Client: The target is the ferrous iron transporter FeoA-like domain-containing protein from Halothiobacillus.

Target sequence: MLALSQLLSRSDTPAMPHTSSQHSHAPSASFGIGLAVRGSHVRVVGLTGEHPALAKRLEGMGIHAGSELEILQREGGALIVRIGSSRVALGAGMVHKIVVTAQS

Starting nanobody, numbered sequentially: QVQLVESGGGLVQAGGSLRLSCAASGRTSSIYAMGWFRQAPGKEREFVAAIQWVLGSTYYADSVKGRFTISRDNAKNTVYLQMNSLKPEDTAVYYCAARAGLGPVSRNEKKYDYWGQGTQVTVSS

The two are predicted to dock like this:
């Protein structure tokens, strides 16, 4: 998998994570939401890059950094997720860009 | 809107330490990342450190790695910058910044939506 660090070569690129690991001994793994299985719970970390239209759409759906989502159903490349009491469809084009971690 | 309030600046001798704090208030639920920038007299504002709000991943400018540590207290919506082994070249106004909405953490100040008023750090030799 291409690490986020490979996107950070210019002044407009995201900052690289500090690799010292002087904090937490067991950092949570992150992965694309498209890899989540039905029935699992995930927490939104961020996006794979700068996607301002997608970020605005997710905000409009009530999805923020730290939001907890339940994976309800997979239809091809798309996902139906629950956020709070609402159900939201994430199209195939979105699921490749949304980074999540397992709910802790 | 989000308001950011810095504290902890001051005068310190070289080799000393300071801890900066930045408390966020207002509509903080959309904060994705917080960080610190600094501006020395006659120079452009430069990235110092940032922290991603969910995973706690940290990012540092090369000039401060190993000396500065950014941390957070999500319950208080506050970030801290522990500055150790301070040098005269660390003298600057330090600004807290926050990015709302989803995206990667960035070193580019133009990606940060909210800014504090700054706190002066002066390191004497």
């Amino acid at each position: 998998m291409l690490a986020l660090s490979q996107l950070l070569s210019r002044s407009d690129t995201p900052a690289m994570p500090h690799t010292s690991s002087q904090h937490s001994h067991a950092p949570s793994a992150s992965f694309g939401i498209g890899l989540a299985v039905r029935g699992s719970h995930v927490r939104v970390v961020g996006l794979t890059g700068e996607h301002p239209a997608l970020a605005k759409r997710l905000e409009g759906m009530g999805i923020h950094a730290g939001s907890e989502l339940e994976i309800l159903q997979r239809e091809g490349g798309a996902l139906i997720v629950r956020i709070g009491s609402s159900r939201v469809a994430l199209g195939a084009g979105m699921v490749h860009k949304i980074v999540v971690t397992a709910q802790s | 809107q989000v308001q950011l309030v810095e504290s902890g600046g001051g005068l310190v001798q070289a080799g000393g330490s300071l801890r900066l704090s930045c408390a966020a208030s207002g509509r903080t639920s959309s904060i994705y990342a917080m960080g610190w920038f600094r501006q020395a007299p006659g120079k452009e504002r430069e990235f110092v450190a940032a922290i991603q709000w969910v995973l706690g991943s940290t990012y540092y400018a090369d000039s401060v790695k190993g000396r500065f540590t950014i941390s957070r207290d999500n319950a208080k919506n506050t970030v801290y910058l522990q500055m150790n082994s301070l040098k005269p070249e660390d003298t600057a106004v330090y600004y807290c910044a926050a990015r709302a909405g989803l995206g990667p953490v960035s070193r580019n100040e133009k990606k940060y939506d909210y800014w504090g008023q700054g706190t002066q750090v002066t390191v004497s030799s």

All structures and binding effects discussed here are computed, not measured.

The first round is V105P in the binder's CDR3, where valine makes a backbone-to-backbone hydrogen bond with target A15. What happens?

Consultant: It ranks lower than the starting design, which remains the parent, the design we build on. The pose shifts, and proline only grazes target L8. Proline has no backbone NH and restricts the loop, either of which could explain the lost bond.

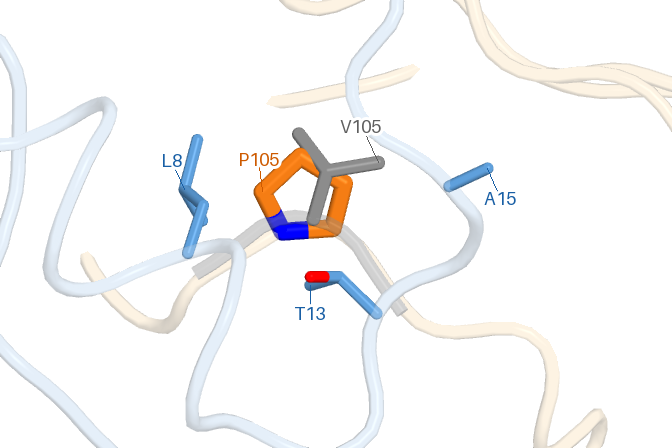
V105P near target L8, T13 and A15, with the old side chain gray, the new one orange and target residues blue. In every panel, a dashed line is a polar contact in that particular model; the text goes by what most predictions agree on, which may be fewer bonds.

Client: What about G103F? This CDR3 glycine lightly touches target G46, L47 and G49.

Consultant: It is predicted to be neutral and is not kept. The ring lies against target E50, P52 and A55, but the pose moves and binder P104 and K111 lose contact with E50. Gains and losses may cancel.

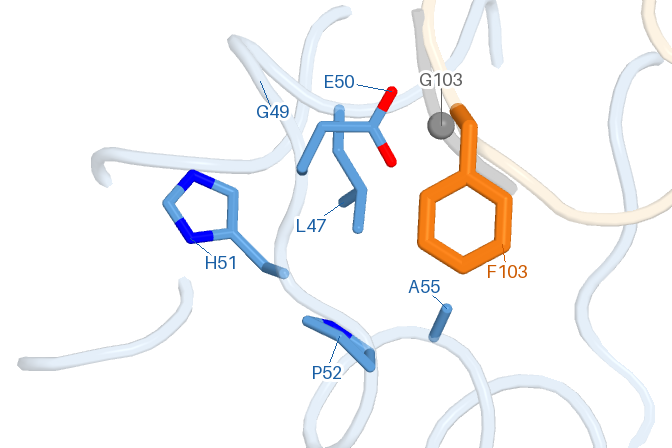
G103F with target L47, E50, P52 and A55.

Client: Next door, binder L102 rests against target V44, L47, L58 and A65. How does L102W do?

Consultant: The substitution is computed to be unfavorable. Tryptophan reaches further, adding contacts that include target A55, I63 and H64, plus hydrogen bonds to E59 and the L47 backbone. These don't explain the decline, though the large ring may fit with some strain.

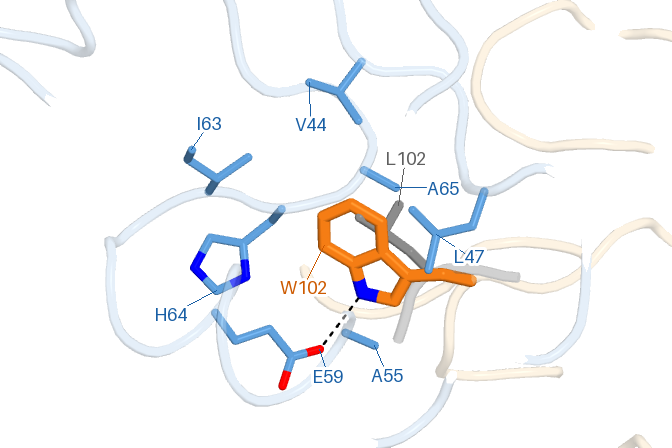
L102W among target V44, L47, E59 and H64.

Client: R99 in CDR3 forms a salt bridge with target E50. What does R99V do?

Consultant: The variant is predicted to bind more weakly, and it cannot be placed reliably on the target. Valine has neither arginine's charge nor its reach, which suggests that the salt bridge helps position the binder.

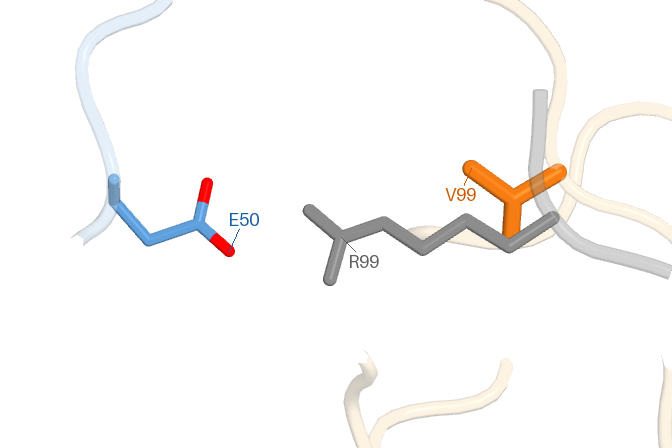
R99V and target E50.

Client: In CDR2, V54 sits against target R43, V45 and A65. And V54Q?

Consultant: It ranks lower, with no dependable binding pose. A compact, nonpolar side chain probably suits the patch at target V45 and A65 better than a longer one with an amide to satisfy.

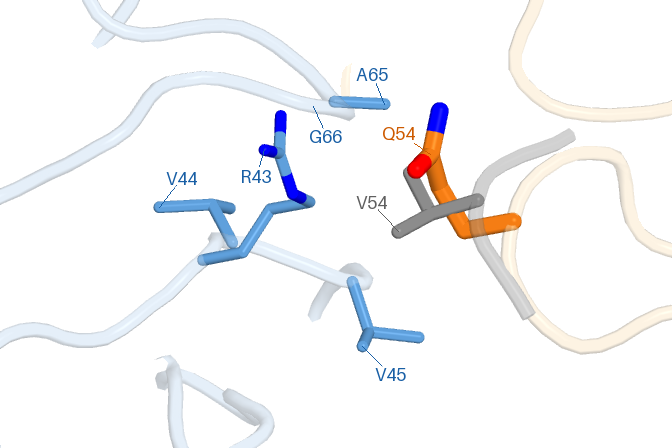
V54Q with target R43, V45 and A65.

Client: S106 in CDR3 just brushes target D12. Does S106T matter?

Consultant: It is predicted to be neutral, so serine stays. Threonine skims target S11, D12, T13 and E50, and its extra methyl apparently finds nothing firm to rest on.

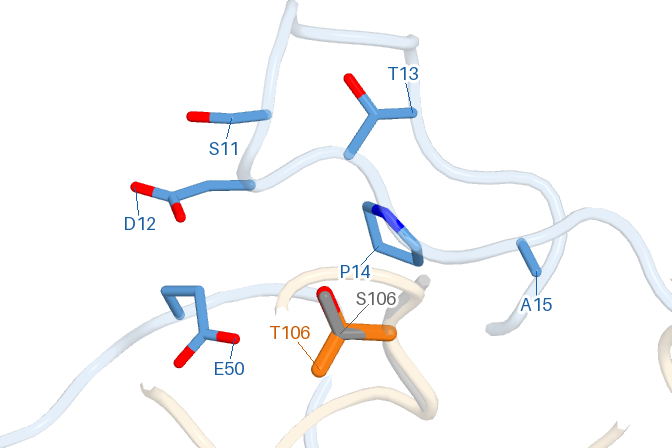
S106T near target S11, D12, T13 and E50.

Client: L55 in CDR2 contacts V45 and T101 on the target's strands. What comes of L55T?

Consultant: It is predicted to be beneficial, and this design becomes the parent. Threonine keeps the contact with target V45 and gives up T101. Meanwhile binder Q52 settles against V45, and binder G103 gains a backbone hydrogen bond with target L47. The smaller side chain may let the surrounding loops sit closer.

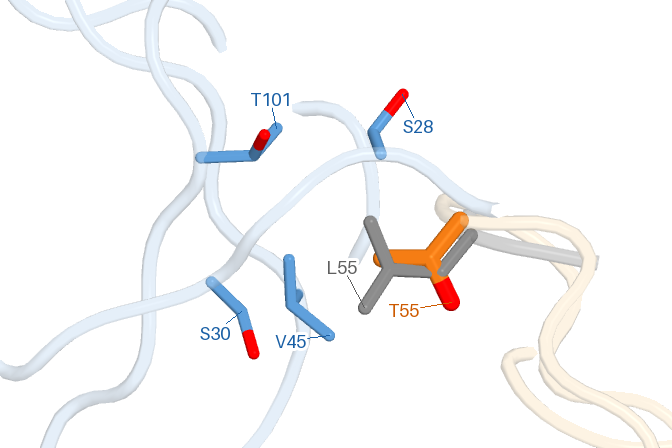
L55T with target S28, S30, V45 and T101.

Client: Binder G103 now bonds to the backbone of target L47. How does G103F fare on this parent?

Consultant: Here it ranks far lower. The ring again meets target E50, P52 and A55, binder P104 and K111 again lose E50, and the L47 bond passes to binder L102. Such similar contacts don't readily explain the different outcome. Perhaps the loop has less freedom to absorb a ring once T55 is present.

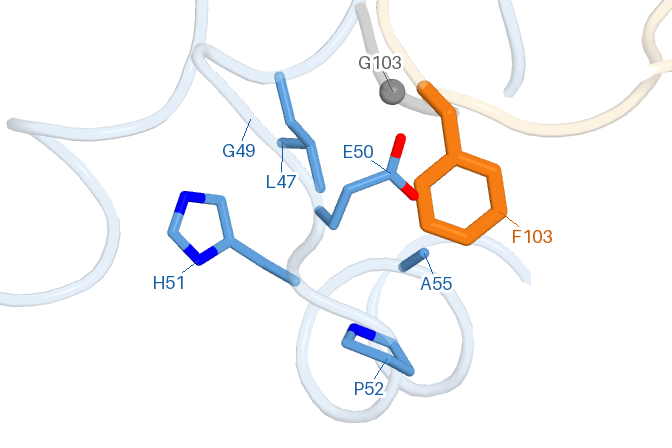
G103F on the L55T parent, with target L47, E50, P52 and A55.

Client: In CDR1, S29 makes slight contact with target H64 and A65. What about S29F?

Consultant: It is predicted to be deleterious. Phenylalanine leans on target H64, and binder Y32 gains packing with V45 and A65, but binder L102 loses target V44 and G103 loses its bond to L47. The added bulk may rearrange the loops unhelpfully, although no single contact clearly accounts for the result.

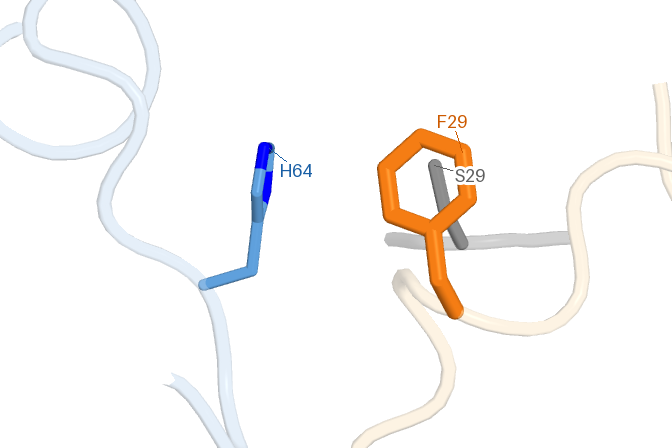
S29F beside target H64.

Client: Y59 in CDR2 lies against target A15 and H18. What happens with Y59G?

Consultant: Binding is predicted to be much weaker. The pose shifts, and glycine is left with only a glancing contact to target L8. The ring probably provides a broad surface for this target loop, which glycine cannot replace.

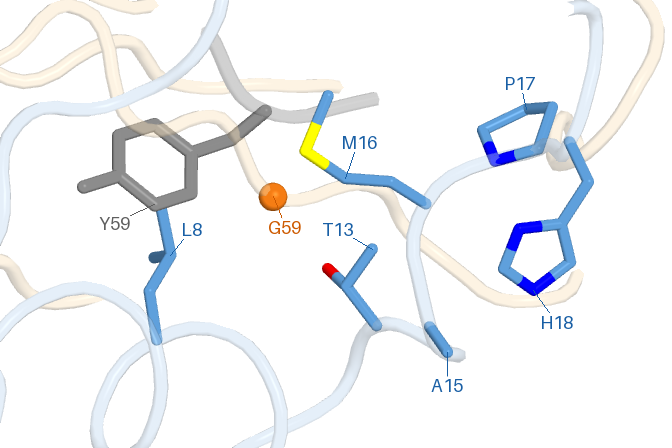
Y59G with target L8, A15, M16, P17 and H18.

Client: Y32 in CDR1 only grazes target V45 and A65. How does Y32N compare?

Consultant: It is predicted to bind much more tightly, so the parent now carries L55T+Y32N. Asparagine hydrogen-bonds to the backbone of target V45 and packs against A65. Binder L102 takes over the L47 backbone bond from G103 and trades target V44 for G46 and A55, while binder P104 loses target E50. A short amide seems able to pair with the target strand where the bulky ring could not.

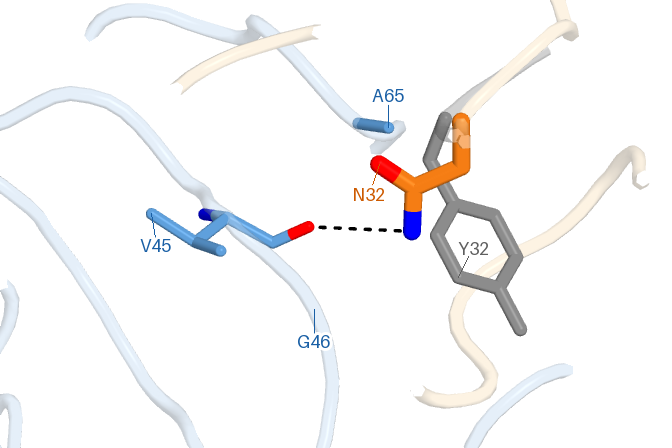
Y32N with target V45, G46 and A65.

Client: K111 in CDR3 rests against target E50. What does K111D do?

Consultant: This charge reversal is computed to be unfavorable. Aspartate puts a negative charge near target E50, and the pose shifts. Binder N32 loses its hold on target V45 and A65, and binder Y59 loses A15. Repulsion is the likely cause, with effects that spread to the other loops.

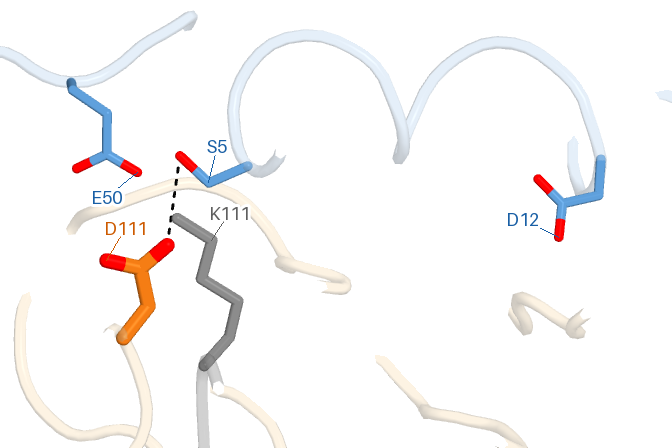
K111D near target S5, D12 and E50.

Client: P104 in CDR3 touches target P14 and G49. What about P104M?

Consultant: It ranks about level with the parent and is not adopted. Methionine reaches a different, largely nonpolar patch of target L8, V45, G46 and V99, while binder F47 and V105 pick up target P14. However, binder Q52 loses its bond to the V45 backbone and binder Y60 loses target H18, so the exchange may be even.

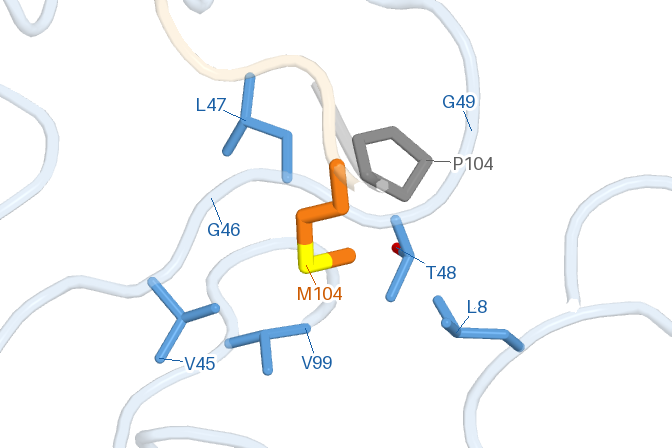
P104M with target L8, V45, G46 and V99.

Client: And P104Y, replacing that same proline against target P14 and G49?

Consultant: That is predicted to be strongly deleterious. Tyrosine packs only against target V45, the pose moves, and binder Y60 loses target H18. A rigid aromatic ring may not fit a space to which methionine can adapt.

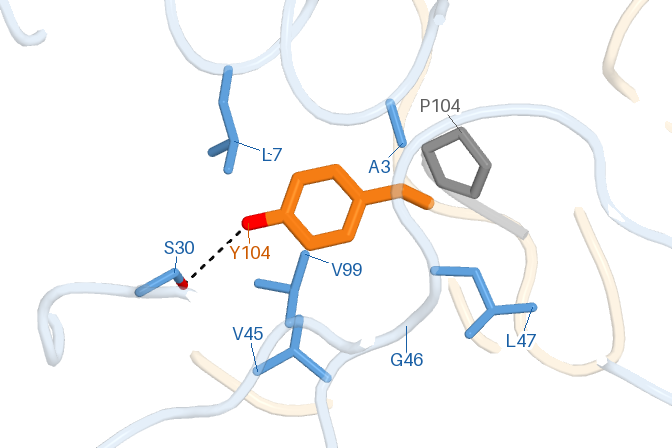
P104Y with target V45, G46, L47 and V99.

Client: Binder L102 now contacts target G46, L47, A55, L58, H64 and A65, with a backbone bond to L47. How does L102N do?

Consultant: It ranks far lower, and no trustworthy pose emerges. Asparagine is close to leucine in size but polar, so this largely hydrophobic pocket probably offers too little in return for stripping water from the amide.

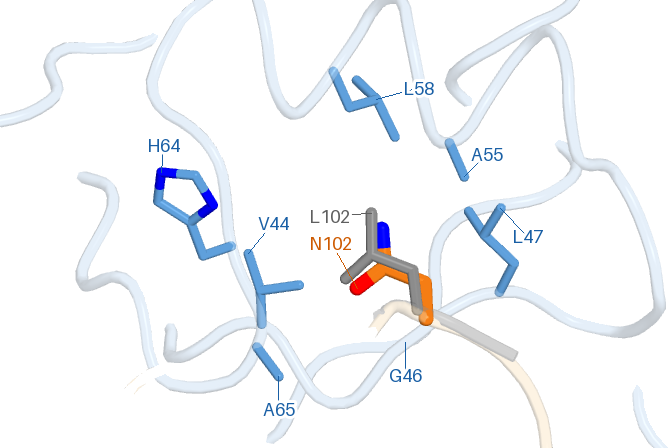
L102N laid onto the parent's pose, with target L47, A55, L58, H64 and A65.

Client: Binder Y59 currently lies along target A15, M16 and P17. What does Y59F change?

Consultant: The substitution is predicted to be neutral, and the parent keeps tyrosine. Phenylalanine touches the same residues. Taken with the glycine result, this suggests that the ring matters and the hydroxyl is dispensable.

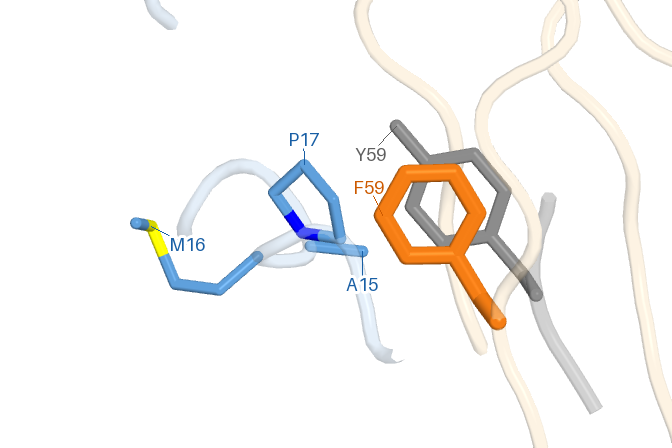
Y59F against target A15, M16 and P17.

Client: Back at binder P104, which touches target P14 and G49, what about P104I?

Consultant: Predicted binding is essentially unchanged, so proline stays. Isoleucine meets target L4, V45, G46, L47 and V99. In exchange, binder Q52 and T55 lose their hydrogen bonds to target V45 and S28, and binder Y60 loses H18. As with methionine, new aliphatic packing seems only to offset the losses.

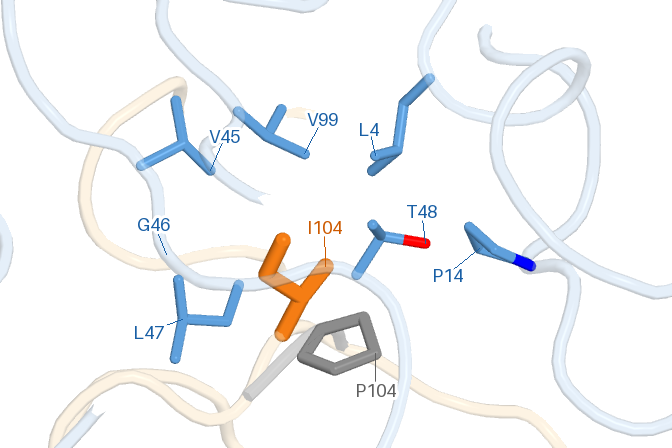
P104I with target L4, V45, G46, L47 and V99.

Client: G101 in CDR3 makes light contact with target E59 and A65. How does G101L fare?

Consultant: It is computed to be unfavorable. Leucine finds target A55 and K56, but the pose shifts. Despite some new packing elsewhere, the backbone bonds from binder T55 to target S28 and from binder L102 to target L47 are lost. Glycine may allow the loop shape that supports them.

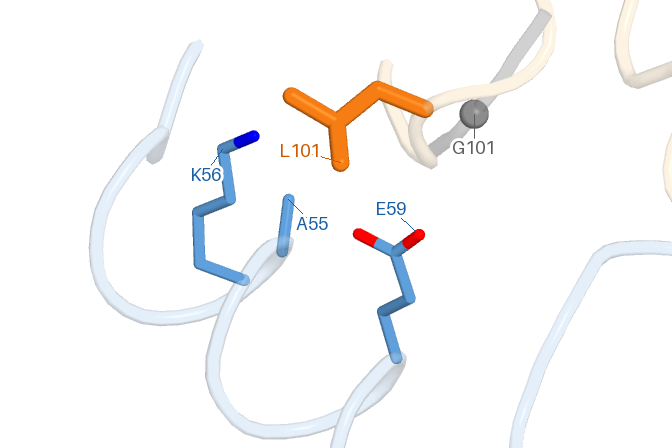
G101L near target A55, K56 and E59.

Client: What about L102R, where the binder's leucine sits among target G46, L47, A55, L58, H64 and A65?

Consultant: The variant is predicted to bind far more weakly, and its placement is uncertain. Burying a long, charged side chain there is probably costly. Together with tryptophan and asparagine, it points to a pocket that prefers a medium-sized, nonpolar residue.

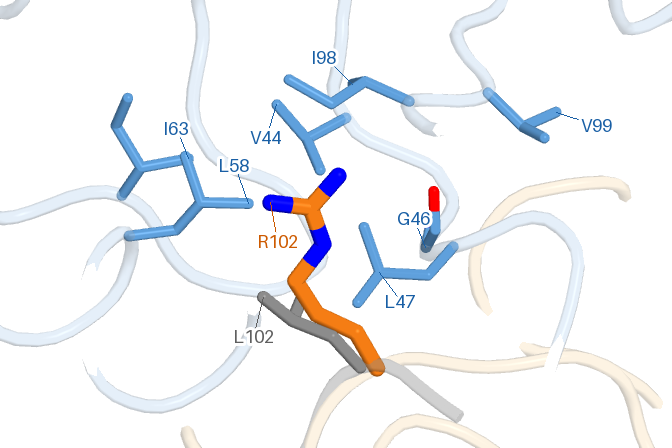
L102R laid onto the parent's pose, with target V44, L47, L58 and I63.

Client: Which design ranks highest overall?

Consultant: Y32N+L55T, which has a confidently modelled interface and is predicted to bind much more tightly than the start.

Its sequence: QVQLVESGGGLVQAGGSLRLSCAASGRTSSINAMGWFRQAPGKEREFVAAIQWVTGSTYYADSVKGRFTISRDNAKNTVYLQMNSLKPEDTAVYYCAARAGLGPVSRNEKKYDYWGQGTQVTVSS

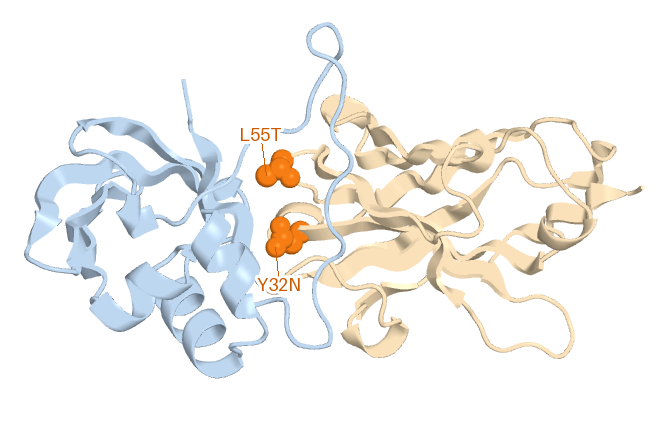
The whole complex, with the target pale blue, the binder pale orange and the Y32N+L55T side chains as orange spheres.

Client: So what does this target want from a binder?

Consultant: The predictions favor leucine at binder 102, seated between the target's L47 strand and its A55 and L58 helix. Around target V45, they favor compact residues, N32, V54 and T55, with N32 and Q52 hydrogen-bonding to the target backbone. They also favor an aromatic ring at binder 59 against target A15 to P17, and the positive charges of binder R99 and K111 beside target E50.

Binder 104 tolerates proline, methionine or isoleucine, and 106 takes serine or threonine. The predictions argue against polar or oversized residues at 102, negative charge at 111, tyrosine at 104, proline at 105, and bulk at 29, 101 or 103. Extra contacts alone are a poor guide here, since both predicted gains come from smaller, polar side chains that bring new hydrogen bonds to the target's backbone, directly or elsewhere in the interface.